User: The target is a YwpF-like family protein from Bacillaceae: MKTFRLVSLMVLHQDEQPSRIEEIPLMDGLIINQEDGENSWIVEAFIEKSYKPIFEKAKQANTKLNLQVTISKKSNDPASLLGEVKIIKEMDNSVSVLLEGNLVPSRLNMAEIVLTDLIQQGLQGEGLLAEFKNRLQEKKKPIQN

The starting design is an 84-residue minibinder: MDIEILSLDENEAVIRFRGRELRASVSKQEDFITLKPYEEDDEPDAPIEFVAGNVRIIAILSDGRREIGNRVKGQPELWEAVVN

Structure prediction before any mutation:
Amino acid sequence: MKTFRLVSLMVLHQDEQPSRIEEIPLMDGLIINQEDGENSWIVEAFIEKSYKPIFEKAKQANTKLNLQVTISKKSNDPASLLGEVKIIKEMDNSVSVLLEGNLVPSRLNMAEIVLTDLIQQGLQGEGLLAEFKNRLQEKKKPIQN
Amino acid sequence: MDIEILSLDENEAVIRFRGRELRASVSKQEDFITLKPYEEDDEPDAPIEFVAGNVRIIAILSDGRREIGNRVKGQPELWEAVVN
């Protein structure tokens, strides 16, 4: 196993209209590559209690969260993780949340999100392709819907 | 569940977990340390690795489960103990 510092955590709320990105302020965080041949990663977020409901709701509903994580340095490119909430541990004024999932580069995930959004807008053919290319050149932000 | 670090230096730690004392090797990272018990245990949920910060410790168990514990209050910062 290899452990890295988790320096940024964002939750992408794709079930909302429009889709919303929520940054989860970290008091501390870590991410672990389990090196198990399954591309399995553990994310631990140490956060204020006010952010607990996001993870508790997902755990109770047995639904995965779309996460964007930044590893080691804030300047690094974010990666995507479809995270299953495994543990929520309350502490005095804080919560430790542990999630598991597969880590995927954000560029691939962003392309899929952009294409899905454009198809849902009814774009077709050359218009779809042109707007898809335009949107990917603005690759700094996830698309909100 | 509380996970207690009884002693810690650059190379070795002693951990109390579930009322048992475990000797472990130390690997230092920027803000965390990884503790790997030397001795294998036949118990189905034996700890295979701990990831420790200054406030919390994650135990990784042989049956695939994880546990999050508090570090006992009043102990020095992990980095102070490892560095000095």

What is the site like?

Expert: It is mostly strands. The target offers hydrophobic side chains, including M1, L30, I32, F46, I87, M91 and L98, alongside acidic D28 and E44 and basic R5 and K89. All structures and binding effects here are computed estimates that experiments would have to confirm.

User: Is the binder's R56→Y + I60→M variant predicted to bind less well than the starting design?

Expert: Yes, weaker binding is predicted. Both positions lie on binder strand 6. R56 forms salt bridges with target D28 and E44 and rests against F46 and M91, while I60 meets target M1. The candidate cannot be placed reliably, so its contacts are unknown. Tyrosine lacks the charge to pair with those acids, a plausible cost, though either substitution could be responsible.

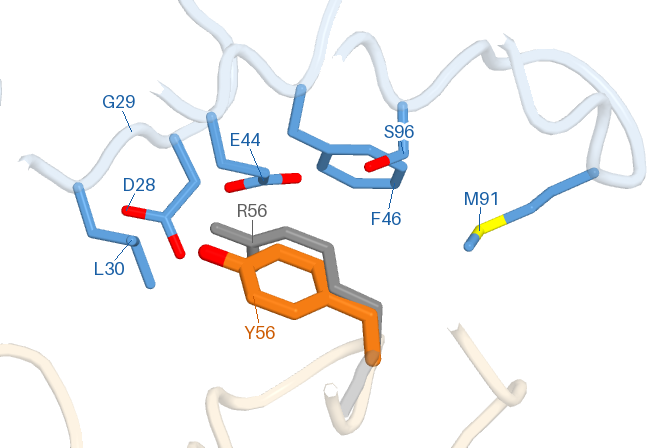
R56→Y overlaid on the earlier pose, with the old side chain gray, the new one orange, and target residues including D28, E44 and F46 blue. Each close-up shows one of several predicted models, with close polar atoms joined by dashes; a bond that most other predictions lack is treated as absent in the text.

User: Is binding preserved, improved, or reduced following R56→T + I60→K?

Expert: Reduced, in the prediction, and no dependable complex emerges. Threonine is short and neutral, unlikely to span the target's two acids, and lysine puts a charge where isoleucine meets target M1. The starting design remains the incumbent.

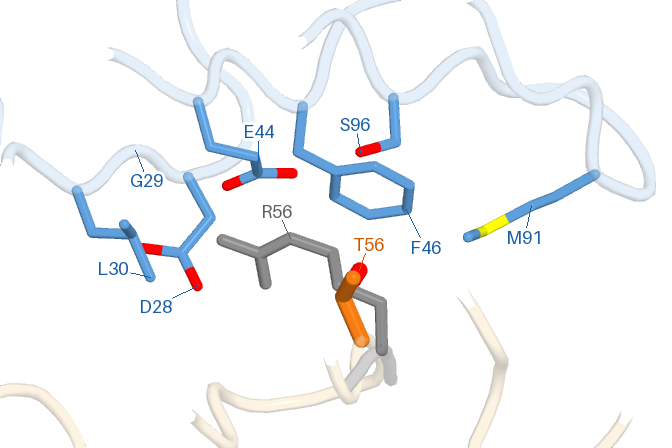
R56→T overlaid on the earlier pose, near target D28, E44 and F46.

User: How should R66→A + N70→E be ranked against the incumbent?

Expert: Above it in predicted binding, so both strand 7 substitutions carry forward. Binder R66 gives up a hydrogen bond to target Q34 and a salt bridge to E100, and alanine only grazes target I42, I87 and L98. Binder E70 lies against target M91 as the asparagine does, and binder V51 gains contact with target T3. These contacts do not readily explain the gain.

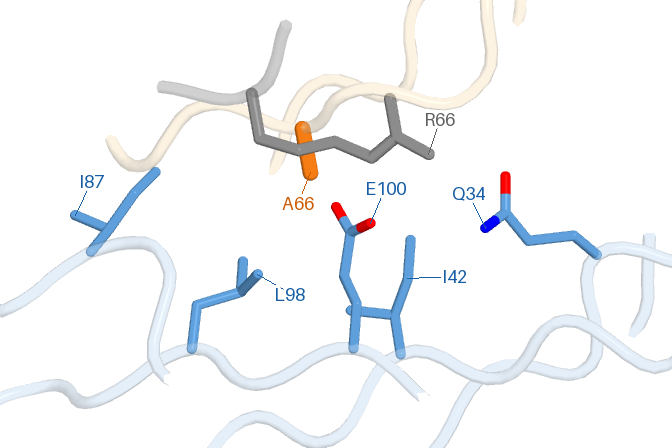
R66→A with target Q34, I42, L98 and E100.

User: Would D31→T + I68→V hurt the binder's grip?

Expert: Yes, it is predicted to weaken binding greatly. In the incumbent, loop residue D31 pairs with target R5, and I68 on strand 7 nestles among target I87, K89, S96 and L98. The candidate has no trustworthy placement. Threonine removes a charge and valine trims a carbon from a well-surrounded side chain, and either could matter.

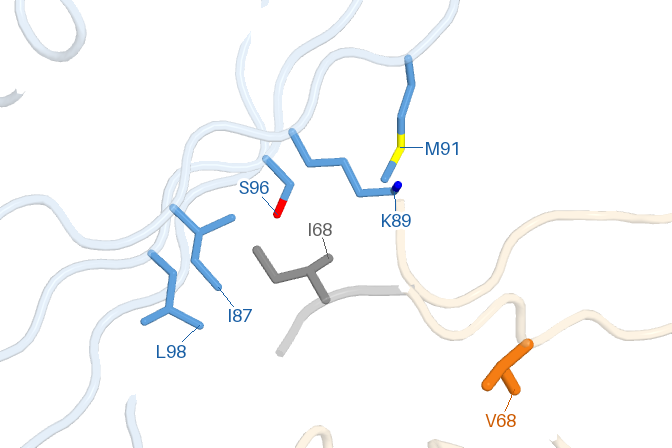
I68→V overlaid on the earlier pose, among target I87, K89, S96 and L98.

User: Any binding benefit from E49→L + E70→Y?

Expert: None. It is a large predicted liability. The incumbent's E49, on strand 5, touches target M1, and its E70 touches target M91. Less polar side chains might seem suited to methionines, but the candidate's binding geometry is uncertain, leaving the loss unexplained.

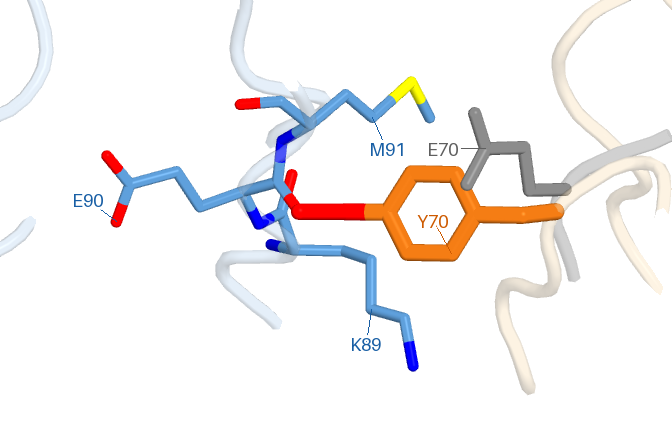
E70→Y with target K89, E90 and M91.

User: Is weaker binding expected from D31→T + V55→E?

Expert: Yes, much weaker binding is expected. These binder loop substitutions remove the acid facing target R5 and put a charge where valine leans on target F46. No reliable arrangement is found. D31→T now features in two heavy losses, which casts suspicion on it without isolating it.

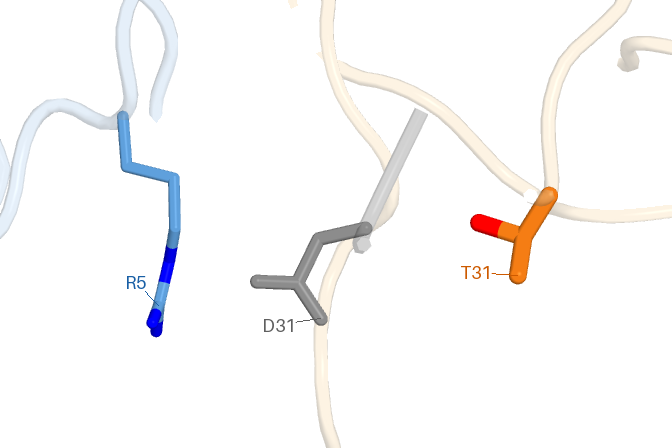
D31→T overlaid on the earlier pose, beside target R5.

User: Is binding preserved, improved, or reduced following T34→Q + I68→V?

Expert: Sharply reduced, by prediction. Binder T34, on strand 4, only skims target T3, whereas binder I68 fills the patch around target I87 and L98. Poorer filling by valine is a reasonable inference, but the new contacts are unresolved and glutamine may contribute.

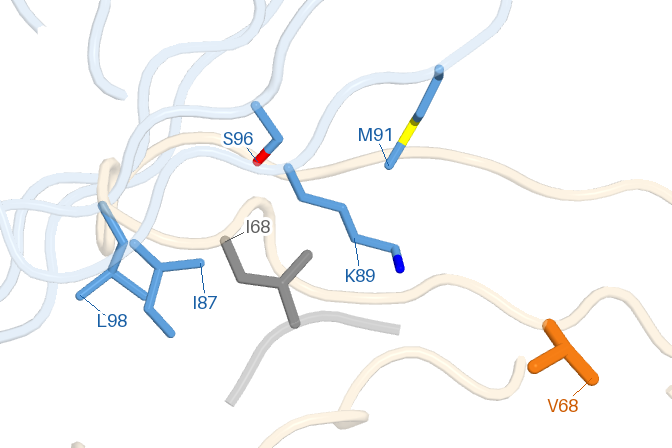
I68→V overlaid on the earlier pose, facing target I87, K89 and L98.

User: How should I48→Q + E49→L + E70→R be ranked?

Expert: Above the incumbent in predicted binding, and all three are kept. On binder strand 5, Q48 retains isoleucine's contact with target M1, while L49 has no steady partner. Binder R70 just brushes target M91. The gain may arise elsewhere: binder F50 settles against target T3 and I32 as binder V51 lets go of T3 and L30, and binder V82 makes a backbone hydrogen bond to target K89. Leucine is evidently acceptable at 49 in this company.

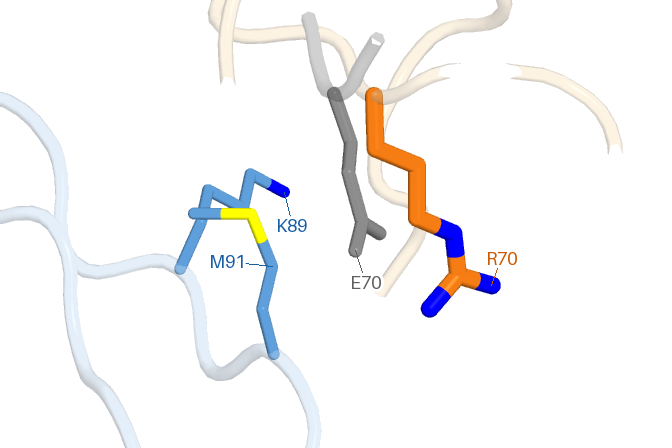
E70→R with target K89 and M91.

User: Would F32→E + N84→E hurt the grip?

Expert: Yes, modelled binding falls steeply. The binder's loop residue F32 covers target T3, F4 and L30, but glutamate hardly reaches T3 and L30, and its charge probably suits that partly greasy surface poorly. At the binder's tail, position 84 loses its faint touch on target K89, and V82 stops packing against target K89 and M91.

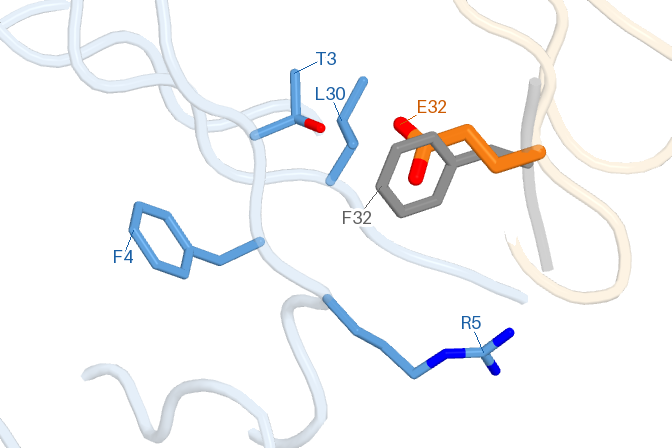
F32→E with target T3, F4, R5 and L30.

User: Any benefit from F32→V + R56→H + N84→D?

Expert: None. Predicted binding is far worse. Binder V32 still meets the phenylalanine's partners, while D84 has no lasting contact. Binder H56 keeps arginine's neighbours and hydrogen-bonds to target E44, but both salt bridges vanish, as suits a shorter, mostly neutral side chain. The binder also shifts, and its D31 trades the salt bridge with target R5 for a backbone hydrogen bond. Lost charge pairing may be the cost.

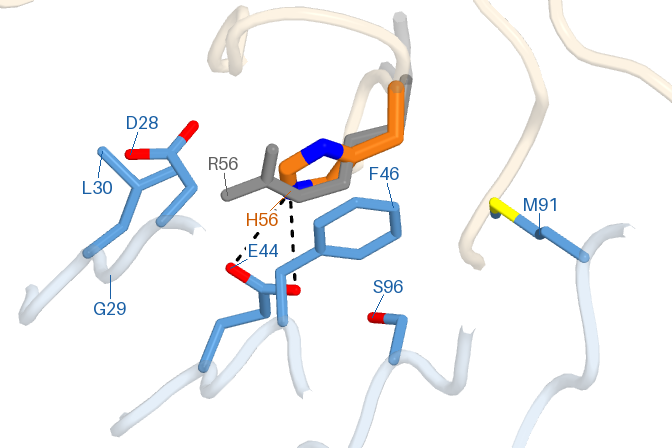
R56→H with target D28, E44, F46 and M91.

User: Is the A52→I + A66→M variant predicted to bind less well?

Expert: No, comparable binding is predicted, and the incumbent stays. Binder M66 reaches target I42, K86 and L98, but I52 on strand 5 loses alanine's light contact with target D28 and L30. Other strand 5 contacts reshuffle, and binder R56 no longer packs against target E44, so gains and losses may cancel.

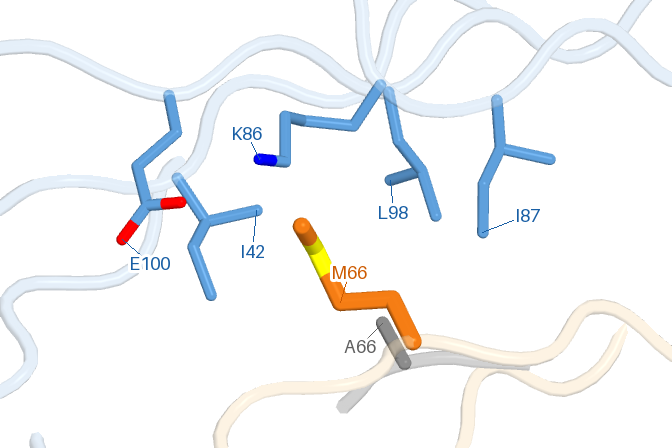
A66→M with target I42, K86 and L98.

User: Is binding preserved, improved, or reduced following G53→A + V55→E?

Expert: Improved, according to the prediction, making this the incumbent. On binder strand 5, A53 lightly touches target L30 as well as glycine's neighbour, target D28. Binder E55 gives up valine's contact with target F46. Meanwhile binder F32, L49 and V51 gain contacts with target R5, M1 and T3 respectively, as binder F50 withdraws. Better seating may explain the gain, though neither substitution can take sole credit.

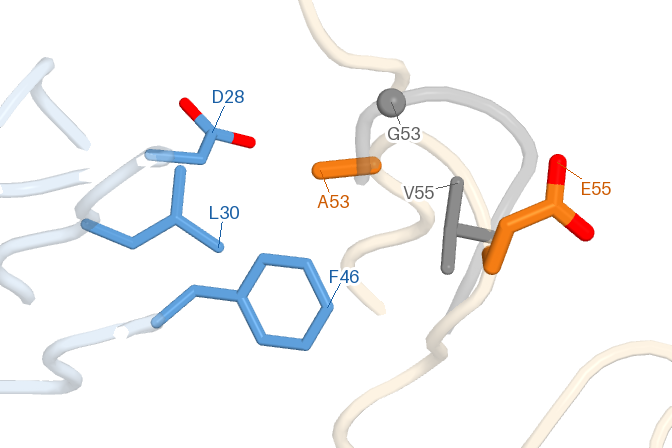
G53→A + V55→E with target D28, L30 and F46.

User: Where should K36→E + Q48→N + A53→W rank?

Expert: Far below the incumbent in predicted binding. Binder E36, on strand 4, turns a glancing contact with target M1 into a hydrogen bond to its backbone, while the shorter N48 scarcely reaches that methionine. Binder W53 hydrogen-bonds to target D28 and spreads over G29 and L30. However, binder R56 loses packing against target D28 and E44, suggesting that the bulky ring disturbs a more valuable interaction.

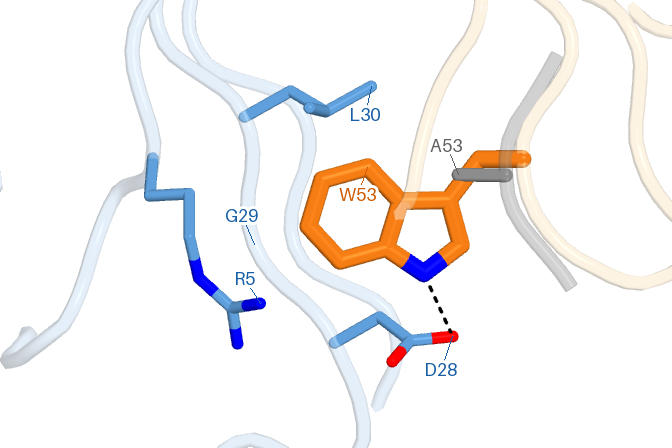
A53→W with target D28, G29 and L30.

User: Would S27→E + L49→D loosen the grip?

Expert: Yes, weaker binding is expected. Position 27, on binder strand 3, has no consistent target contact in either form. Binder L49 now meets target M1 and I32, whereas aspartate keeps only M1, plausibly a poor match for that hydrophobic pair. Binder Q48 also loses target M1, and binder V82 loses its hold on target K89.

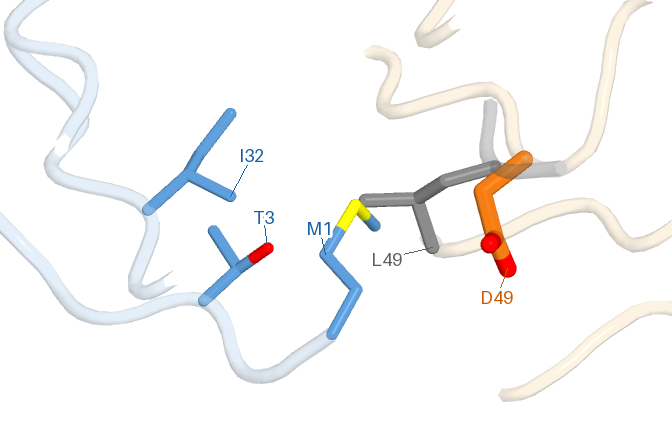
L49→D with target M1, T3 and I32.

User: Any benefit from T34→Q + I68→V on the present incumbent?

Expert: None. Again it is a large predicted liability. Binder Q34 loses threonine's slight contact with target T3. Binder V68 keeps target I87 and K89 but loses S96 and L98, supporting the idea that valine is too small here. Binder F32 also slips off target F4 and R5. The two substitutions remain unseparated.

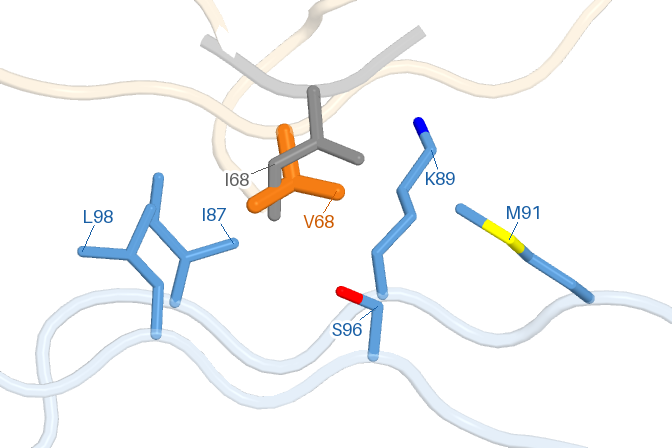
I68→V with target I87, K89, S96 and L98.

User: Is weaker binding predicted for F32→W + R56→F + I60→L?

Expert: Yes, far weaker binding is predicted, with no credible placement to inspect. Phenylalanine cannot replace arginine's salt bridges to target D28 and E44. Tryptophan may also crowd the surface around target F4 and L30, and leucine alters the shape facing target M1.

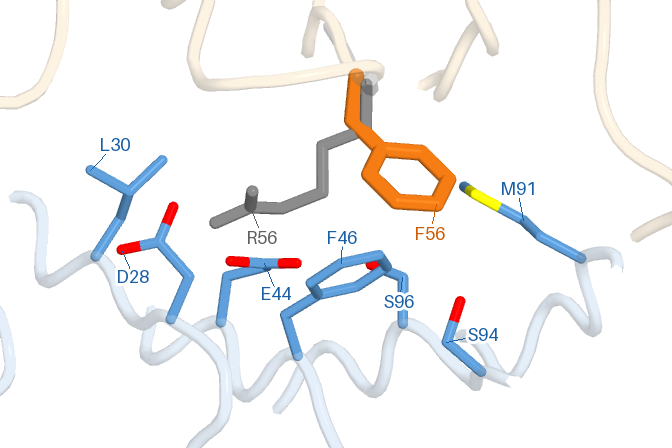
R56→F overlaid on the earlier pose, near target D28, E44 and F46.

User: Is binding preserved, improved, or reduced following D31→W + Q48→K + G64→Q?

Expert: Reduced, as computed. Binder W31 still lies against target R5 but cannot form a salt bridge, and K48 makes only fleeting contact with target M1. On binder strand 7, Q64 reaches target Q34 and D36, which glycine does not. That addition apparently fails to offset the losses, which include binder V82's hydrogen bond to target K89.

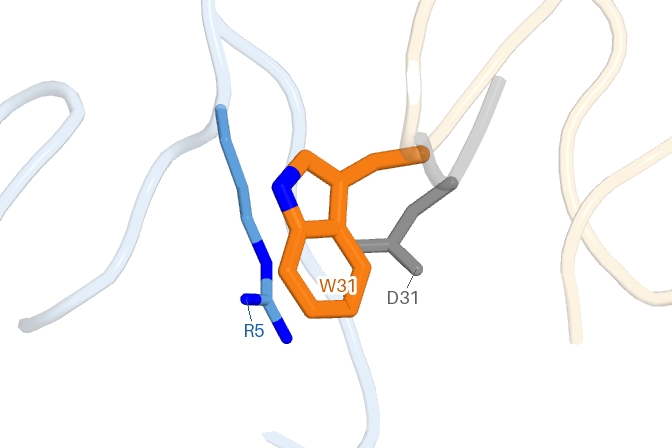
D31→W beside target R5.

User: Which design comes out best?

Expert: The incumbent carrying I48→Q + E49→L + G53→A + V55→E + R66→A + N70→R. It is predicted to bind far better than the start, with a confidently modelled interface: MDIEILSLDENEAVIRFRGRELRASVSKQEDFITLKPYEEDDEPDAPQLFVAANERIIAILSDGRAEIGRRVKGQPELWEAVVN

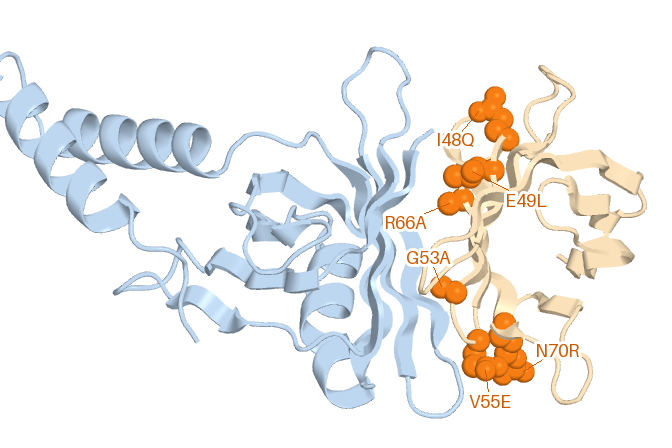
The final complex, with the target pale blue, the binder pale orange, and side chains that differ from the start as orange spheres.

User: What does this target want from a binder?

Expert: The predictions favor complementary charges beside well-fitted hydrophobic side chains, although every candidate combines substitutions, so individual roles are inferred. The preferred charges are arginine at binder 56, bridging target D28 and E44, and aspartate at binder 31, facing target R5. For packing, they favor binder F32 over target T3, F4, R5 and L30, and binder I68 among target I87, K89, S96 and L98.

Around these, binder Q48, L49 and I60 surround target M1, and binder V82 and N84 hydrogen-bond to target K89 and E90. Binder 66 accepts alanine or methionine, and 55 need not be hydrophobic.

The predictions argue against removing the charges at binder 31 or 56, shortening 68, placing glutamate at 32 or aspartate at 49, and putting a bulky ring at 53. Added contacts appear to be worth little when the central ones suffer.